The target was a Dabb family protein from a Chloroflexia bacterium: MVIHTVFFRYRSTATPDQIDEVQSAIAGLVERVPGVGRFQAGGNVSPEAGSHGHGYDWGFVMTFPDLAARDAYIAHPDYSAAAALVEPVVEAAMVFDIGA

The starting binder was an antibody Fv: VH: DVQLQESGPSLVKPSQTLSLTCSVTGDDVGKWNWSWIRKFPGNRLEYMGYVYVDEFTDYNPSLKSRISITRDTSKNQYYLDLNSVTTEDTATYYCANYGFSYWGQGTLVTVSA VL: DIVLTQSPATLSVTPGNSVSLSCRASQSVESNLHWYQQKSHESPRLLIKYANKLESGIPSRFSGSGSGTDFTLSINSVETEDFGMYFCQQSGGLPTTFGGGTKLEIK

Residues are numbered sequentially along each chain, not by an antibody scheme. The site ran along a target helix, through a loop from Val33 to Val36, and into a strand at Gly37 and Arg38. The light chain faced the helix at target Asp20, Ser24, Ala27 and Glu31. The heavy chain covered the end of the helix, the loop, the strand and nearby target Pro65. All structures and changes in binding came from computation, and none was measured.

## Round 1: heavy-chain Asn33→Leu

In CDR-H1, Asn33→Leu was predicted to weaken binding to the target greatly. The asparagine had hydrogen-bonded to the backbone of target Val36 and Gly37 and rested against Gly37. Leucine is similar in size but has no polar group to make those bonds, a likely cause of the loss. The variant could not be placed with confidence, and the starting design remained the running best.

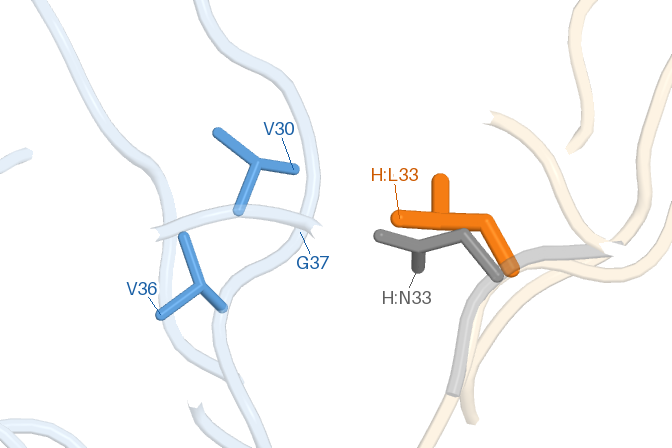
Heavy-chain Asn33→Leu laid onto the earlier pose, with the old side chain gray, the new one orange and target Val30, Val36 and Gly37 blue. In every panel, a dashed line is a polar contact in that particular model; a bond that most other predictions lack is treated as absent in the text.

## Round 2: heavy-chain Tyr98→Asp

The binder bearing Tyr98→Asp was expected to stick to the target less well than the running best. This CDR-H3 tyrosine had lain against target Val30. No reliable pose emerged for the variant, but a short, charged side chain would be a poor replacement for a ring beside a hydrophobic valine.

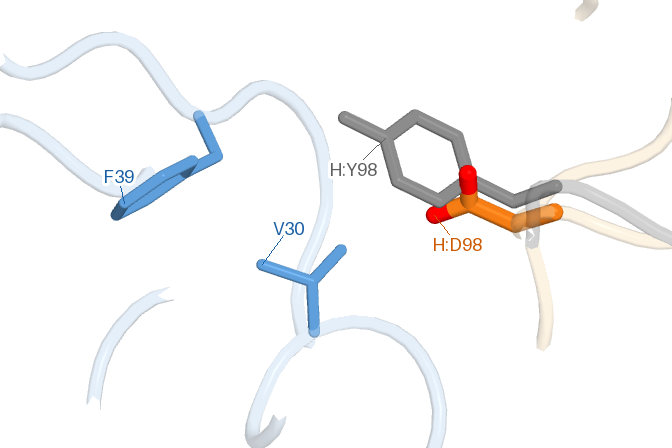
Heavy-chain Tyr98→Asp with target Val30 and Phe39.

## Round 3: heavy-chain Tyr52→Asp

With Tyr52→Asp, predicted binding deteriorated sharply. The CDR-H2 tyrosine had covered target Gly37 and Arg38, where glycine's lack of a side chain lets a ring approach the backbone. Aspartate might in principle pair with the arginine, but no trustworthy pose supported that. Broad contact seemed to matter more than opposite charge.

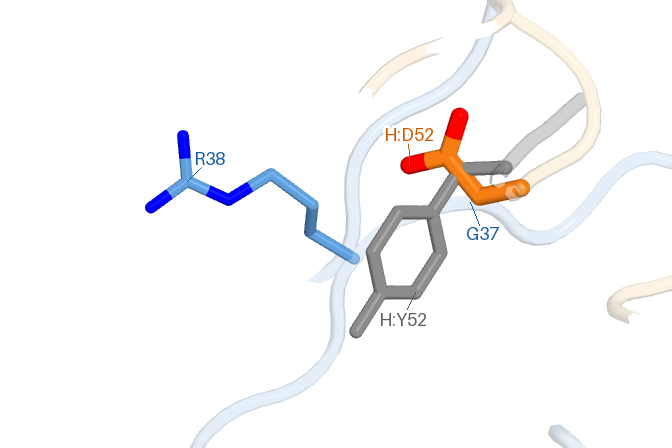
Heavy-chain Tyr52→Asp beside target Gly37 and Arg38.

## Round 4: heavy-chain Asn33→Ala

The CDR-H1 edit Asn33→Ala greatly weakened computed binding and left the pose uncertain. Alanine's methyl group cannot hydrogen-bond to the backbone of target Val36 and Gly37. Since so small a residue is unlikely to clash, the result pointed to lost interactions rather than crowding.

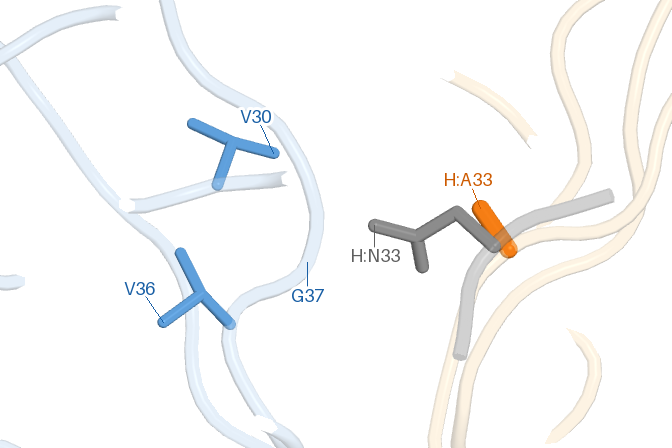
Heavy-chain Asn33→Ala overlaid on the earlier pose, with target Val30, Val36 and Gly37.

## Round 5: heavy-chain Asn33→Tyr

The binder carrying Asn33→Tyr was predicted to hold the target far more weakly than the running best. Tyrosine can form hydrogen bonds, but its hydroxyl probably lay too far out to replace the amide at target Val36 and Gly37. Without a dependable pose, that remained an inference.

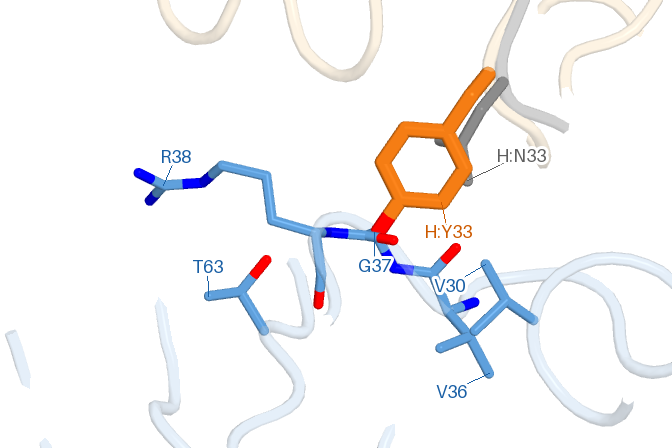
Heavy-chain Asn33→Tyr laid onto the earlier pose, with target Val30, Val36, Gly37, Arg38 and Thr63.

## Round 6: heavy-chain Val53→Thr

The takeaway for Val53→Thr was a decline in predicted binding. This CDR-H2 valine had nestled against target Gly35 and Pro65. Threonine keeps the branched shape but trades a methyl for a hydroxyl, which may have suited the largely nonpolar patch less well. Its own contacts could not be established.

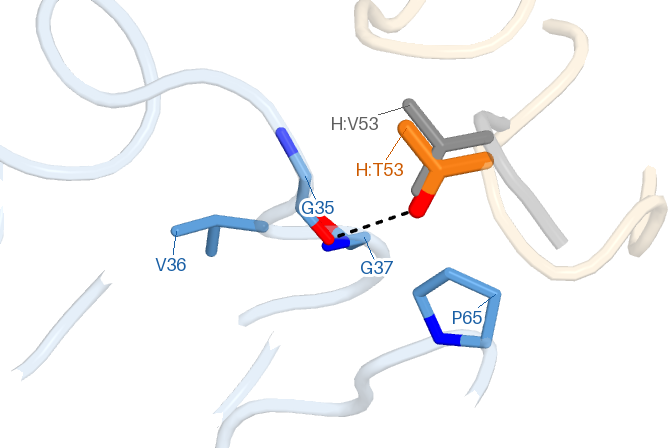
Heavy-chain Val53→Thr near target Gly35, Val36, Gly37 and Pro65.

## Round 7: heavy-chain Trp32→Ala

In CDR-H1, Trp32→Ala was computed to weaken binding severely. The tryptophan had spread across target Arg32, Val33 and Pro34, where the helix gives way to the loop. Alanine offers little of the indole's surface and presumably left that stretch uncovered, although its placement was unresolved.

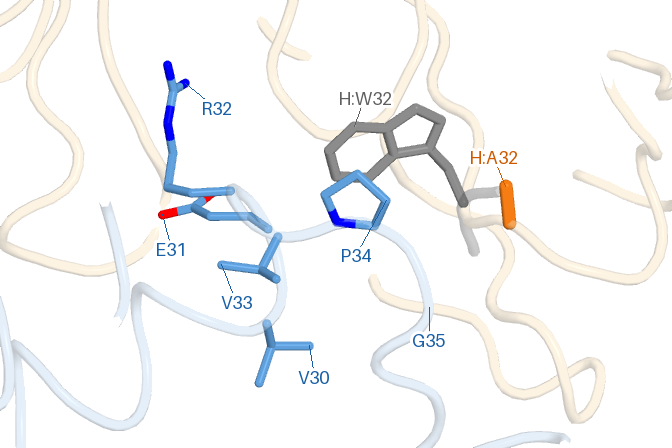
Heavy-chain Trp32→Ala with the target stretch from Val30 to Gly35.

## Round 8: heavy-chain Tyr52→Ser

The Tyr52→Ser variant was expected to bind far less well than the running best, and its pose was unreliable. Serine kept a hydroxyl but lacked the ring that had lain over target Gly37 and Arg38. A small polar group was apparently no substitute for that surface.

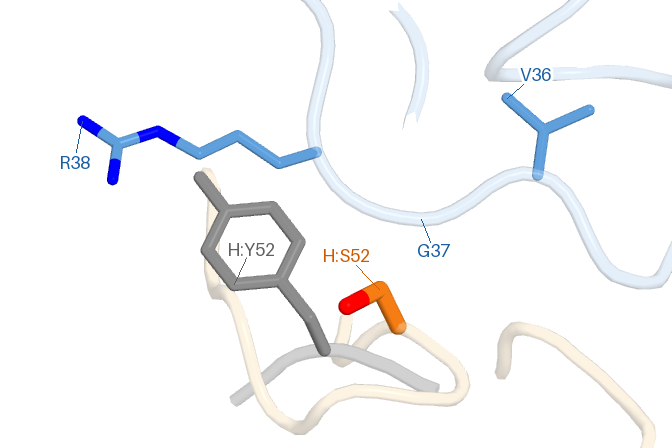
Heavy-chain Tyr52→Ser beside target Val36, Gly37 and Arg38.

## Round 9: light-chain Tyr50→Phe

With Tyr50→Phe, predicted binding improved. The CDR-L2 tyrosine had leaned on target Ser24 and Ala27, and phenylalanine kept both while also reaching Gly28. These small residues leave a shallow helix face suited to a ring, and removing the hydroxyl may have let the ring settle closer. The edit was carried forward into the running best.

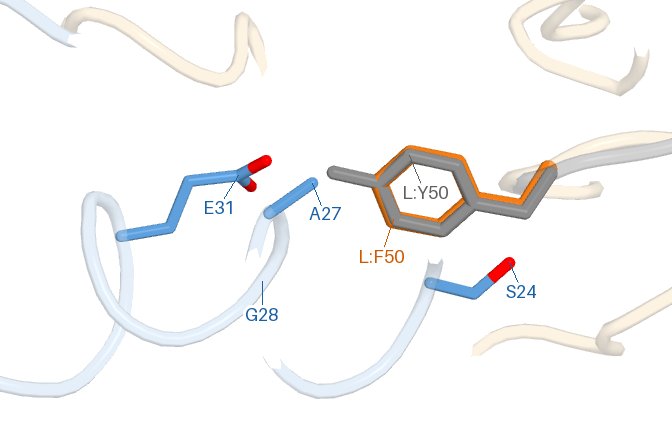
Light-chain Tyr50→Phe with target Ser24, Ala27, Gly28 and Glu31.

## Round 10: heavy-chain Tyr52→Asp

The CDR-H2 edit Tyr52→Asp, now made alongside light-chain Phe50, again greatly weakened modelled binding. The tyrosine had still covered target Gly37 and Arg38, and the variant again lacked a credible pose. The gain at the helix evidently did not make this ring dispensable.

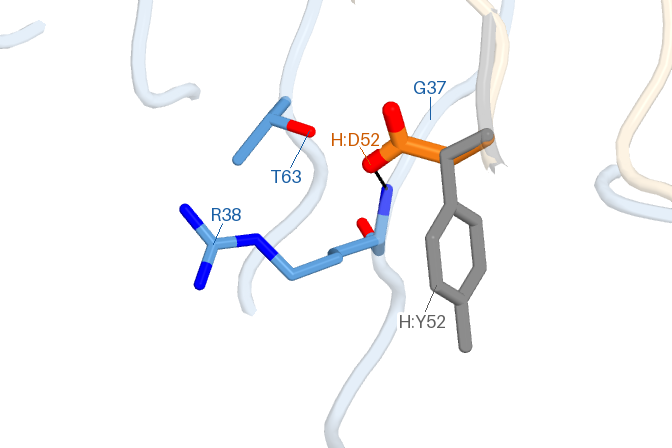
Heavy-chain Tyr52→Asp near target Gly37, Arg38 and Thr63.

## Round 11: heavy-chain Asn33→Thr

The binder bearing Asn33→Thr was predicted to stick far less well than the running best and could not be positioned reliably. Threonine is polar, but it is shorter than asparagine and branches close to the main chain. It probably could not reproduce the amide's bonds to the backbone of target Val36 and Gly37.

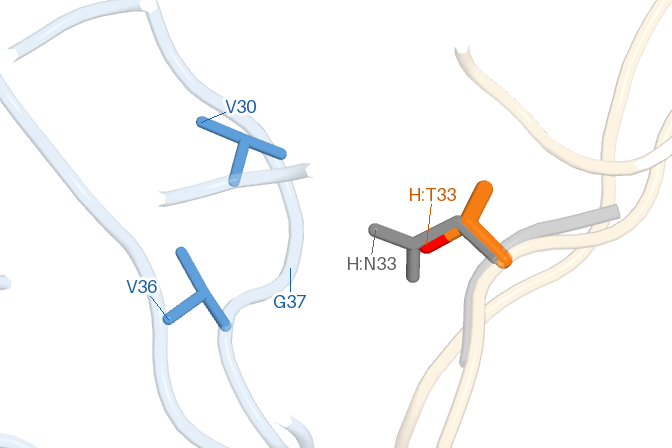
Heavy-chain Asn33→Thr overlaid on the earlier pose, with target Val30, Val36 and Gly37.

## Round 12: heavy-chain Trp32→Tyr

For Trp32→Tyr, predicted binding held about steady. Tryptophan had spanned target Arg32, Val33 and Pro34, whereas tyrosine met only Pro34. Elsewhere, heavy-chain Asn97 and Ser101 gained hydrogen bonds to target Glu31, which may have offset the smaller footprint. The running best kept its tryptophan.

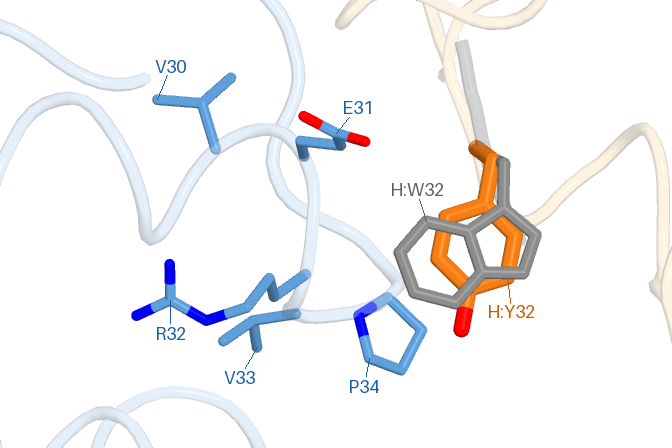
Heavy-chain Trp32→Tyr with the target stretch from Val30 to Pro34.

## Round 13: heavy-chain Asp54→Gly

In CDR-H2, Asp54→Gly was predicted to weaken binding greatly. The aspartate had paired with target Arg38 at the start, but in the running best it hydrogen-bonded to target Thr63 and touched Pro65. Glycine removes the side chain and can also loosen a loop. With the pose in doubt, the two effects could not be separated.

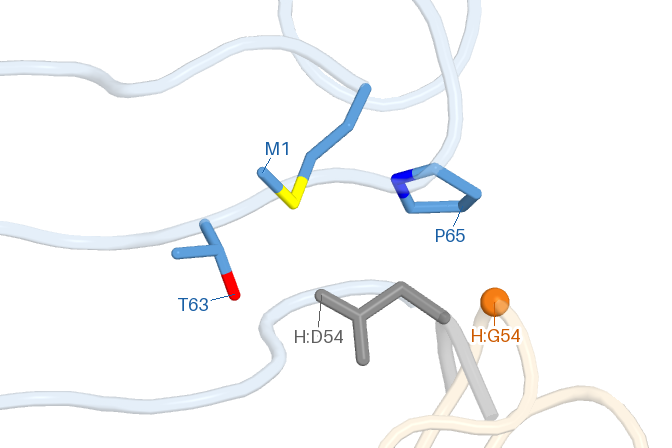
Heavy-chain Asp54→Gly laid onto the earlier pose, with target Met1, Thr63 and Pro65.

## Round 14: light-chain Asn32→Phe

The binder carrying Asn32→Phe was expected to grip the target far better than the running best. This CDR-L1 asparagine had made no consistent contact, whereas phenylalanine lay against target Gln23 and Ala27. Light-chain Glu30 also gained a hydrogen bond to target Trp58. The ring plausibly filled unused space beside the helix and helped seat its own loop. The edit joined light-chain Phe50 in the running best.

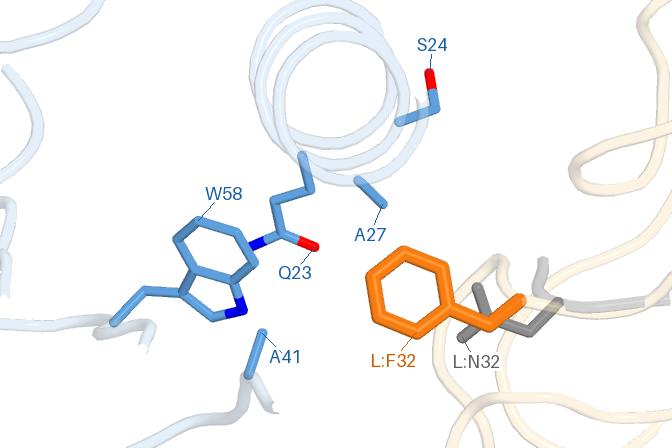
Light-chain Asn32→Phe with target Gln23, Ser24, Ala27, Ala41 and Trp58.

## Round 15: heavy-chain Tyr52→His

The takeaway for Tyr52→His was a steep fall in computed binding. Histidine is aromatic, but smaller and more polar than tyrosine, and it may have covered target Gly37 and Arg38 too poorly. No firm pose was available to check this, but a ring as such did not appear sufficient.

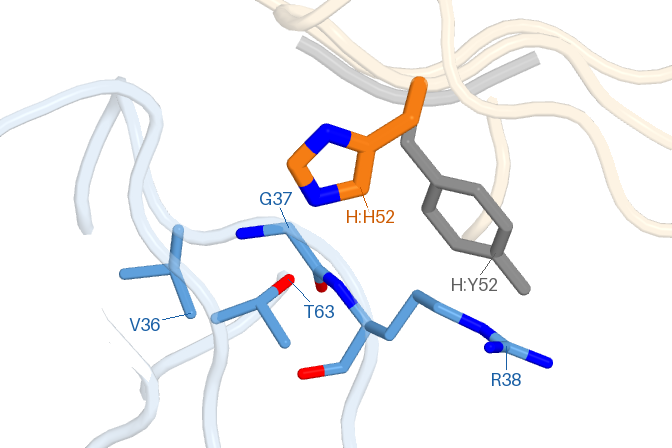
Heavy-chain Tyr52→His overlaid on the earlier pose, with target Val36, Gly37, Arg38 and Thr63.

## Round 16: light-chain Asn52→Lys

The CDR-L2 edit Asn52→Lys strengthened predicted binding. Asparagine had no stable partner on the target, while lysine formed a salt bridge with target Asp17. Its length and positive charge probably let it extend the interface to this acidic part of the helix. The edit was kept, along with both light-chain phenylalanines.

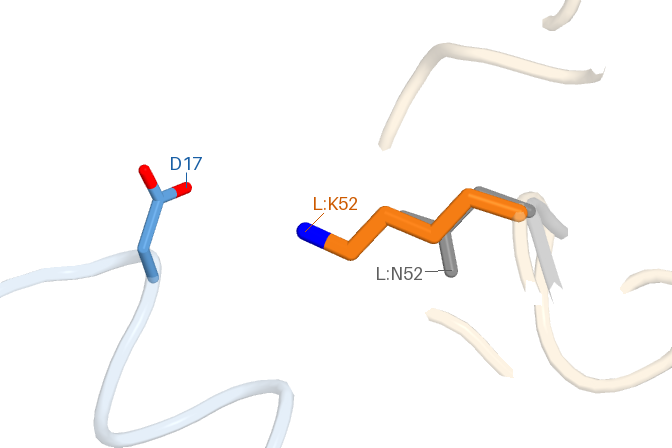
Light-chain Asn52→Lys with target Asp17.

## Round 17: heavy-chain Trp32→Asp

The Trp32→Asp variant was modelled as binding far more weakly than the running best. Tryptophan had by then covered target Glu31, Arg32, Val33 and Pro34, and aspartate only grazed Pro34. Together with the alanine and tyrosine results, this suggested that the position needed a large aromatic side chain.

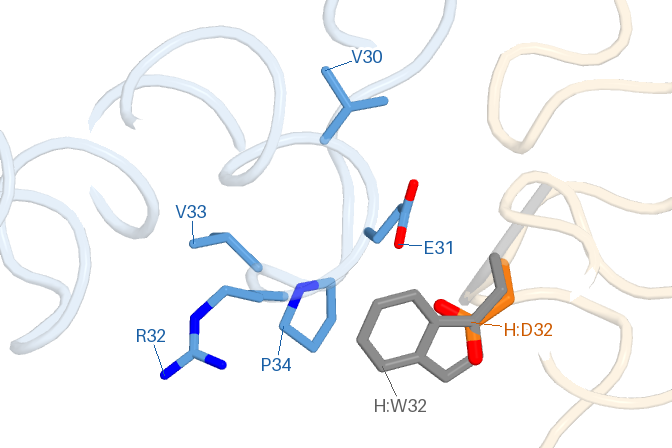
Heavy-chain Trp32→Asp with target residues Val30 through Pro34.

## Round 18: heavy-chain Tyr52→Arg

With Tyr52→Arg, predicted binding dropped sharply. Arginine still touched target Arg38, but it lost tyrosine's contact with Gly37 and brought like charges close together. Repulsion may have contributed, yet aspartate, serine and histidine had also fared badly, so loss of the tyrosine's fit was the likelier common cause.

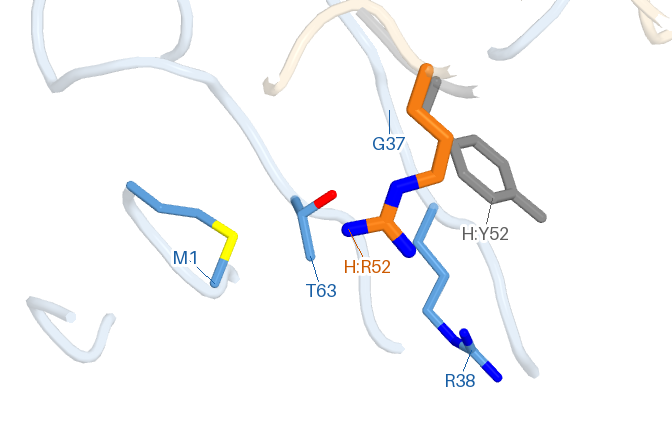
Heavy-chain Tyr52→Arg near target Met1, Gly37, Arg38 and Thr63.

## The best design and what the predictions favored

The best design combined light-chain Asn32→Phe, Tyr50→Phe and Asn52→Lys with an unchanged heavy chain, and was predicted to bind far better than the start: VH: DVQLQESGPSLVKPSQTLSLTCSVTGDDVGKWNWSWIRKFPGNRLEYMGYVYVDEFTDYNPSLKSRISITRDTSKNQYYLDLNSVTTEDTATYYCANYGFSYWGQGTLVTVSA VL: DIVLTQSPATLSVTPGNSVSLSCRASQSVESFLHWYQQKSHESPRLLIKFAKKLESGIPSRFSGSGSGTDFTLSINSVETEDFGMYFCQQSGGLPTTFGGGTKLEIK

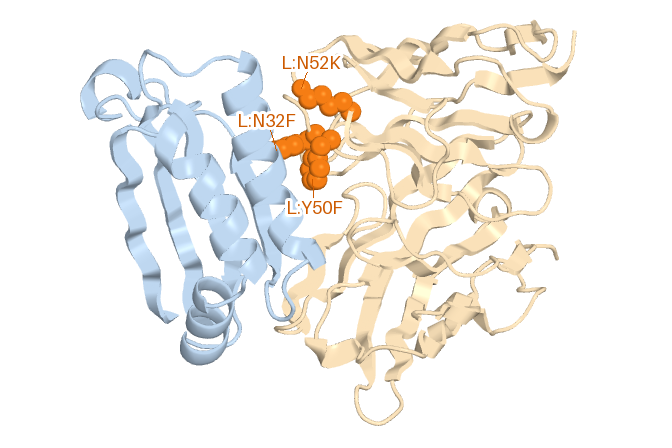
The final complex, with the target pale blue, the binder pale orange and side chains that differ from the start as orange spheres.

The final interface was modelled with confidence. Light-chain Phe32 also reached target Ala41, heavy-chain Asp58 paired with target Arg38, and light-chain Lys49 paired with target Glu31. Neither Asp58 nor Lys49 was edited, so their importance was untested.

On the heavy chain, the predictions favored asparagine at 33 for the backbone of target Val36 and Gly37, tyrosine at 52 over target Gly37 and Arg38, and tryptophan or tyrosine at 32 by target Pro34. On the evidence of one substitution each, they also favored keeping heavy-chain Val53, Asp54 and Tyr98. On the light chain, they favored phenylalanines at 32 and 50 against the helix around target Ala27, and lysine at 52 opposite target Asp17. They argued against trading interface rings for small or charged side chains, and against replacing the amide that bonded to the target's backbone.